# Antibody replacements against copper chaperone CopZ

The target is copper chaperone CopZ from Maribacter, possibly one domain of it: MKIKALTLLLFIAFISCNSSKKSISSSDKTIVATTNNTAIILIEGMACQEGCANKIQTNLLQIDGIEEATISYEKAKGEVVFNPNKVSSETILKTITNTKVKDYVYTIKNVEIKK

The starting antibody Fv, numbered sequentially along its heavy (H:) and light (L:) chains, is: VH: QVQLQQSGAELVKPGASVKLSCKASGYTFTNYFMYWVKQRPGQGLEWIGEIYVRLDETNFNEKFKSKATLTVDKSSSTAYMQLSSLTSEDSAVYYCTRGFGSQYWGQGTLVTVSA VL: DIQMTQSPASLSVSVGETVTITCRASENIQLQVAWYQQKQGKSPQLLVYAASNLVDGVPSRFSGSGSGTQYSLKINSLQSEDFGSYYCQHHVKTPYTFGGGTKLEIK

All structures and binding effects described here are computed predictions, not measurements.

## The CDR1 loops

Problem: How does the starting design respond to H:N31K in CDR-H1?

Solution: The calculation strongly disfavors it. H:N31 hydrogen bonds to the backbone of M46 in a target loop, whereas the lysine design has no reliable placement. A long, charged side chain may be a poor substitute for a short amide here.

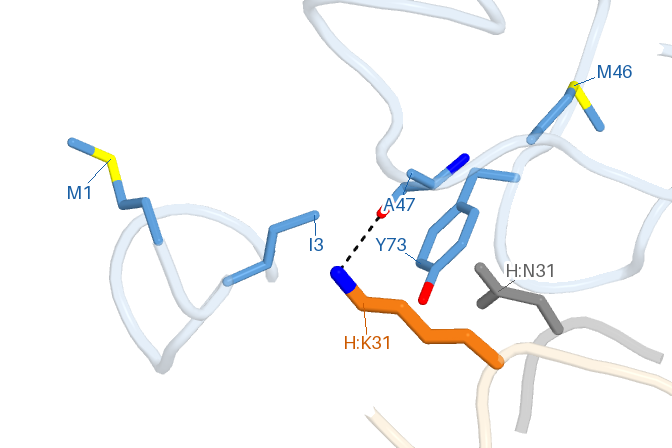
H:N31K near target M46, A47 and Y73, with the old side chain gray, the new one orange and target residues blue. Throughout, dashed lines are the polar contacts of just the one model drawn; the discussion ignores those that don't recur across predictions.

Problem: What happens with H:Y32N, one position along?

Solution: This design is heavily disfavored. The tyrosine lies against target E44 and G45, and with asparagine the complex cannot be modelled with confidence. Glycine leaves the backbone exposed, a surface that a flat ring probably covers better than a small amide.

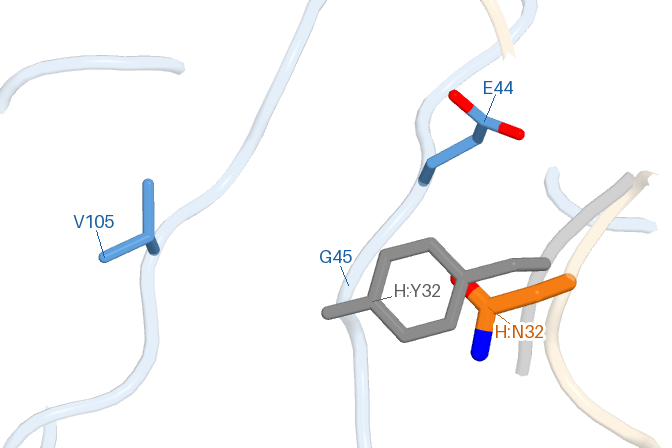
H:Y32N laid onto the earlier design's pose, with target E44, G45 and V105.

Problem: How does glutamate fare at that position, as H:Y32E?

Solution: It too is strongly disfavored, and its binding mode is uncertain. The ring that covers target E44 and G45 is again missing. Repulsion from E44 could contribute, but charge cannot account for the neutral asparagine's result.

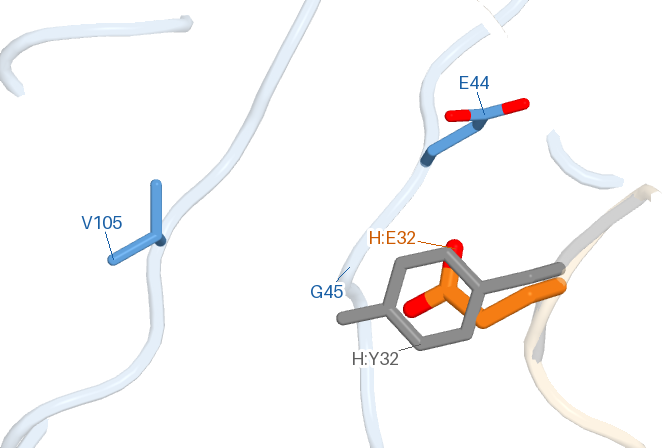
H:Y32E with target E44, G45 and V105.

Problem: What does L:Q32K do in CDR-L1?

Solution: The calculation disfavors it by a wide margin. The glutamine rests against target V111 and hydrogen bonds to its backbone, while lysine yields no dependable pose. A neutral amide, able to both donate and accept hydrogen bonds, may suit this partly hydrophobic spot better than a charge.

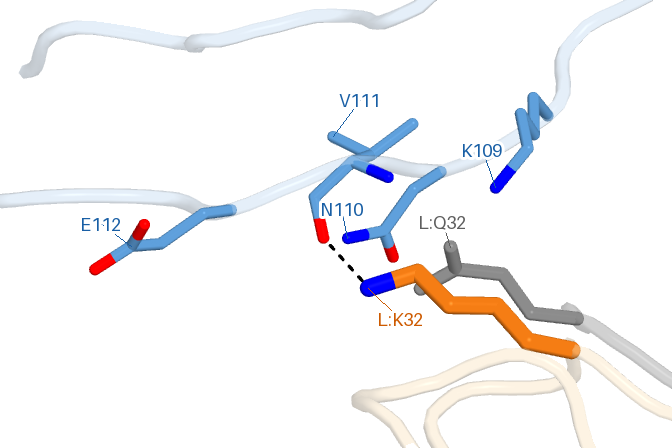
L:Q32K with target K109, N110, V111 and E112.

Problem: Back in CDR-H1, what comes of H:Y32D?

Solution: Aspartate is sharply disfavored, again without a trustworthy pose. Like asparagine and glutamate, it is smaller and more polar than tyrosine, so lost ring packing on target E44 and G45 is the likeliest shared cause. The starting design remains the running best.

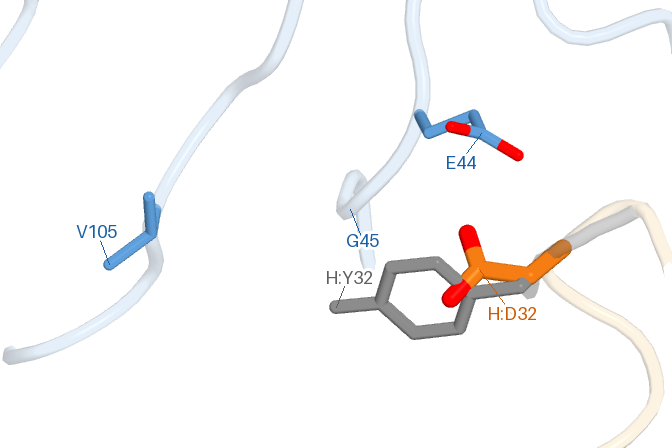
H:Y32D laid onto the earlier design's pose, with target E44, G45 and V105.

## The CDR3 loops and their surroundings

Problem: What is the effect of H:F100I in CDR-H3?

Solution: The calculation is essentially indifferent, and the replacement is not kept. Isoleucine leans on target K109 as phenylalanine does, and H:N31 gains a backbone-to-backbone hydrogen bond with G45. Lysine has a long hydrocarbon stem, which either nonpolar side chain can apparently cover.

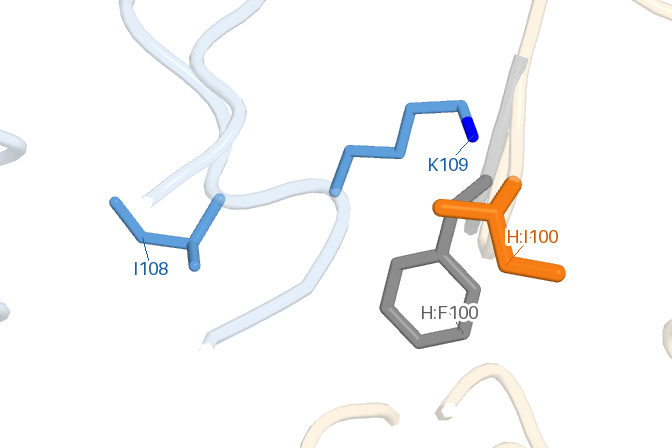
H:F100I with target I108 and K109.

Problem: How does L:H91S in CDR-L3 compare with the running best?

Solution: It is favored by the calculation and becomes the running best. Histidine hydrogen bonds to the backbone of target K109. Serine instead bonds to the I108 backbone, nestles against K109 and pairs its own backbone with that of N110. Its small size plausibly lets the loop settle closer to the target strand.

The heavy chain adjusts too. H:N31 switches its hydrogen bond from M46 to Y73, H:Y35 gains one to K109, and the backbone of H:F100 takes over from that of H:F33 in bonding to E44. H:Y32 loses its contact with E44.

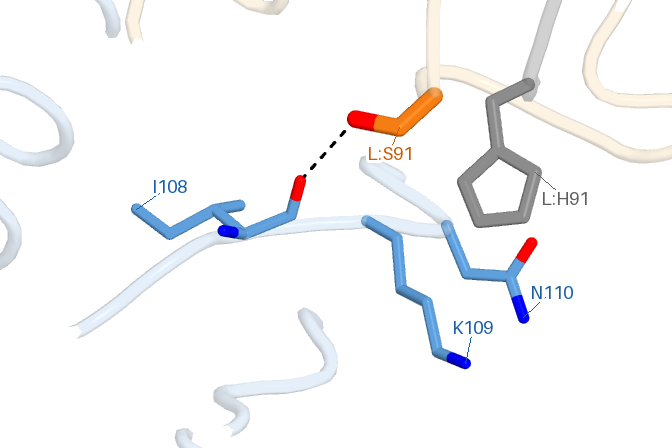
L:H91S with target I108, K109 and N110.

Problem: With L:H91S in place, what does H:Y32D do?

Solution: It is strongly disfavored here as well. The tyrosine now packs only against target G45, yet removing it still leaves no convincing complex. Even a modest contact can matter, perhaps because the ring also supports the shape of CDR-H1.

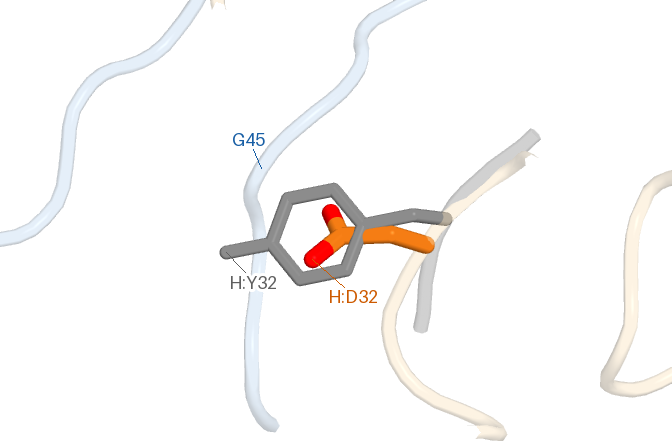
H:Y32D with target G45.

Problem: What follows from H:G101L in CDR-H3?

Solution: The calculation heavily disfavors this design. The glycine only grazes target T107, and the leucine design has no settled pose. There may be no room for a side chain, or the loop may need a backbone shape that glycine adopts most easily.

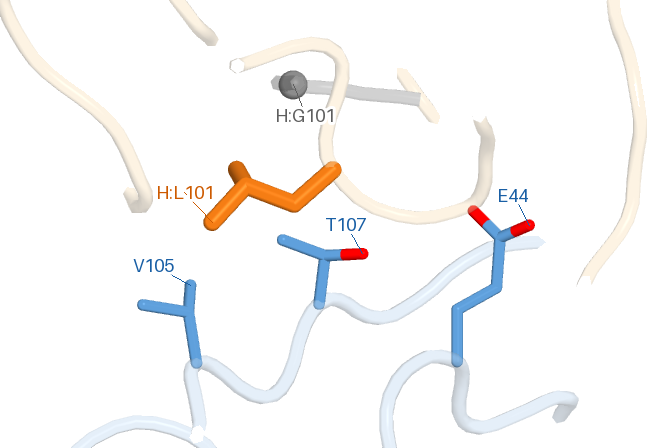
H:G101L laid onto the earlier design's pose, with target E44, V105 and T107.

## The light chain and the target helix

Problem: How does the calculation treat L:S52D in CDR-L2?

Solution: It favors the replacement, which joins L:H91S in the running best. Serine has no lasting contact with the target, but aspartate forms a salt bridge with K94 on a target helix. This new charge pair probably explains the gain, even though H:E50 now sits near the like-charged target E44.

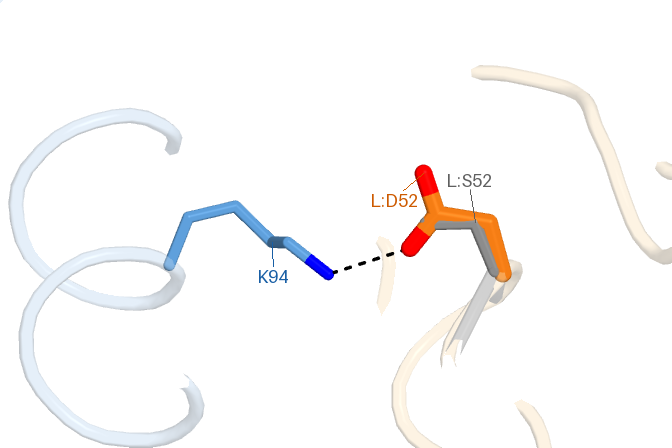
L:S52D with target K94.

Problem: What about L:Q30L in CDR-L1?

Solution: Leucine is favored and is carried forward. It gives up the glutamine's hydrogen bond to target S89 and packs against E90, L93 and V111. Covering this largely nonpolar patch is probably worth more than a polar bond that water can also supply. The close approach of H:E50 to target E44 also disappears.

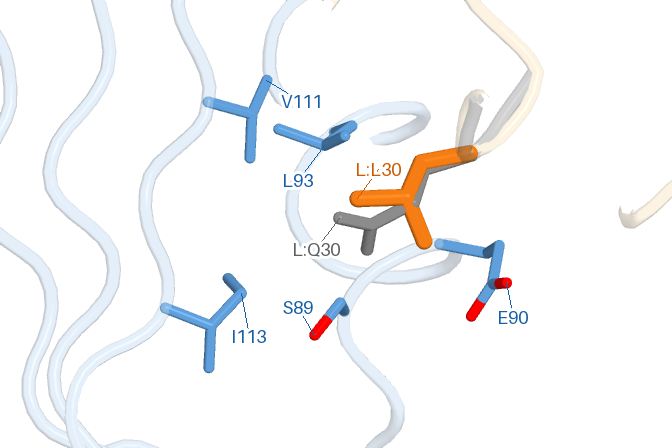
L:Q30L with target S89, E90, L93 and V111.

## Around the target's strands and K75

Problem: What happens when H:E50R reverses a charge in CDR-H2?

Solution: The design is disfavored. Glutamate forms a salt bridge with target K109, whereas arginine merely brushes L42, K109 and N110. H:Y35 also loses its hydrogen bond to K109, and H:F100 its backbone bonds to E44 and T107. New contacts from H:Y32 and H:F33 do not compensate, suggesting that K109 needs its acidic partner.

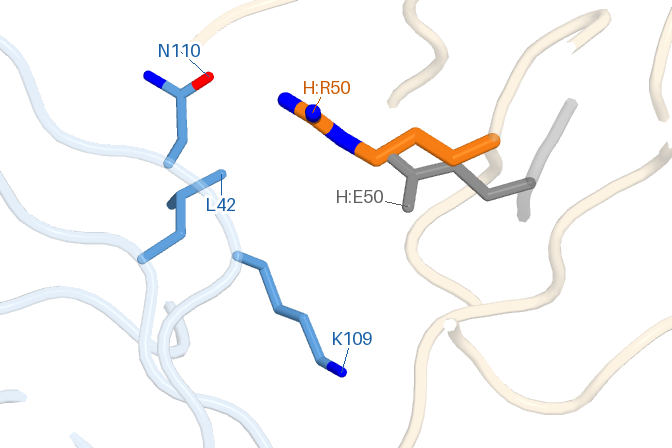
H:E50R with target L42, K109 and N110.

Problem: How does H:Y52M fare in the same loop?

Solution: It is neither favored nor disfavored, so tyrosine stays. Methionine keeps the packing on target K75 but loses the A76 contact and the hydrogen bond to the E74 backbone. Elsewhere, L:A50 leaves target T97 and H:E50 again nears E44. H:F33 picks up the contact with A76, which may offset these costs.

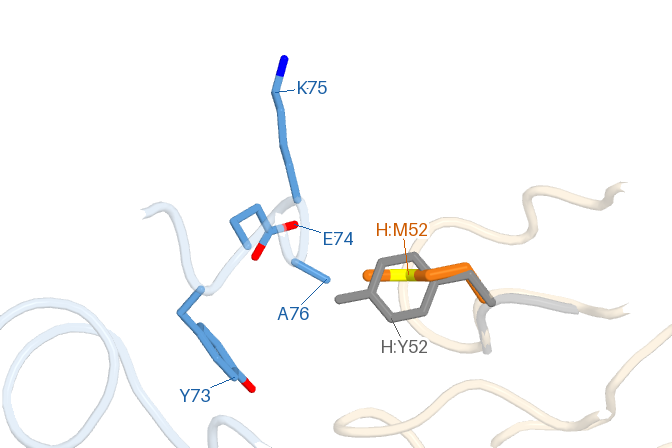
H:Y52M with target E74, K75 and A76.

Problem: What does L:S91D do in CDR-L3?

Solution: The calculation disfavors it. Aspartate keeps the packing on target K109 and the backbone pairing with N110, but loses the hydrogen bond to the I108 backbone and forms no salt bridge. Unlike serine and histidine, aspartate normally cannot donate a side-chain hydrogen bond, which may explain the result. H:F100 and L:A50 also lose contacts with target T107 and T97, while H:F33 and H:Y35 gain contacts with E44 and K109.

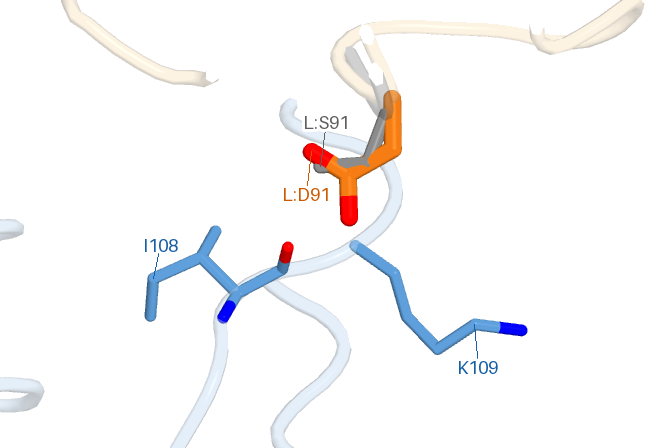
L:S91D with target I108 and K109.

Problem: What comes of H:G99R in CDR-H3?

Solution: It is strongly disfavored. Glycine lightly touches target E44, and arginine only skims E44 and T107, with no salt bridge despite the nearby acid. H:F33 gains packing on A76. These contacts do not explain so large a drop, though crowding or loop strain could.

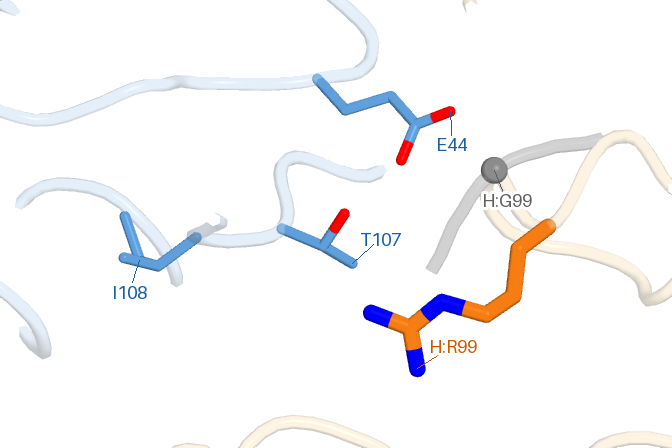
H:G99R with target E44, T107 and I108.

Problem: What is the effect of H:Y35I in CDR-H1?

Solution: The calculation sees little difference, and the running best keeps its tyrosine. Isoleucine loses the hydrogen bond to target K109 and makes no steady contact of its own. That bond seems dispensable, perhaps because H:E50 still pairs with the lysine.

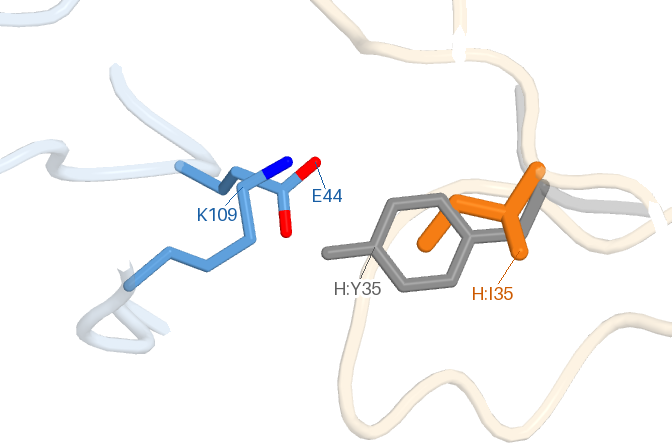
H:Y35I with target E44 and K109.

## What CopZ asks of a binder

The best design overall combines L:H91S, L:S52D and L:Q30L. It has a confidently modelled interface and is strongly favored over the start.

Its sequence is: VH: QVQLQQSGAELVKPGASVKLSCKASGYTFTNYFMYWVKQRPGQGLEWIGEIYVRLDETNFNEKFKSKATLTVDKSSSTAYMQLSSLTSEDSAVYYCTRGFGSQYWGQGTLVTVSA VL: DIQMTQSPASLSVSVGETVTITCRASENILLQVAWYQQKQGKSPQLLVYAADNLVDGVPSRFSGSGSGTQYSLKINSLQSEDFGSYYCQHSVKTPYTFGGGTKLEIK

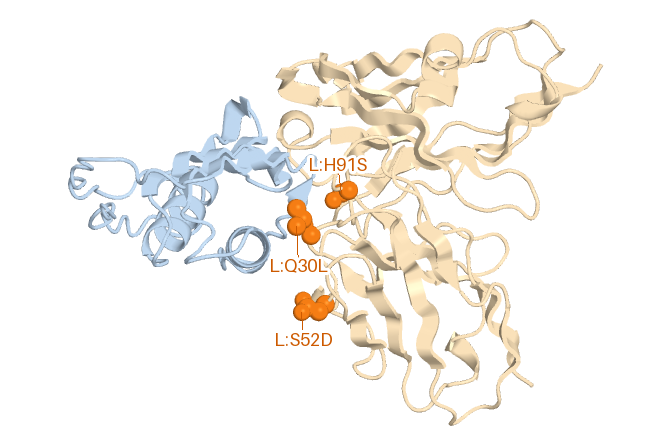
The final complex, with the target pale blue, the binder pale orange and the side chains that differ from the start as orange spheres.

The predictions favor a close fit along target T107 to V111. That means a small hydrogen-bond donor at L:91 for the I108 backbone, an acid at H:50 for K109, and a nonpolar side chain at H:100, where phenylalanine and isoleucine serve about equally. On the target helix, they favor an acid at L:52 facing K94 and a hydrophobic residue at L:30 covering L93 and neighboring V111.

They also favor keeping tyrosine at H:32 over target G45, and the neutral amides at H:31 and L:32, although only lysine is compared with those amides. H:Y35 tolerates isoleucine and H:Y52 tolerates methionine. H:R54 makes a salt bridge and hydrogen bonds at target Y73 and E74, but its contribution is untested.

The calculations argue against smaller polar residues at H:32, lysine at H:31 or L:32, arginine at H:50, aspartate at L:91, and bulky replacements for H:G99 or H:G101. An added charge is predicted to help only where it actually forms a salt bridge, so an opposite charge nearby is not enough.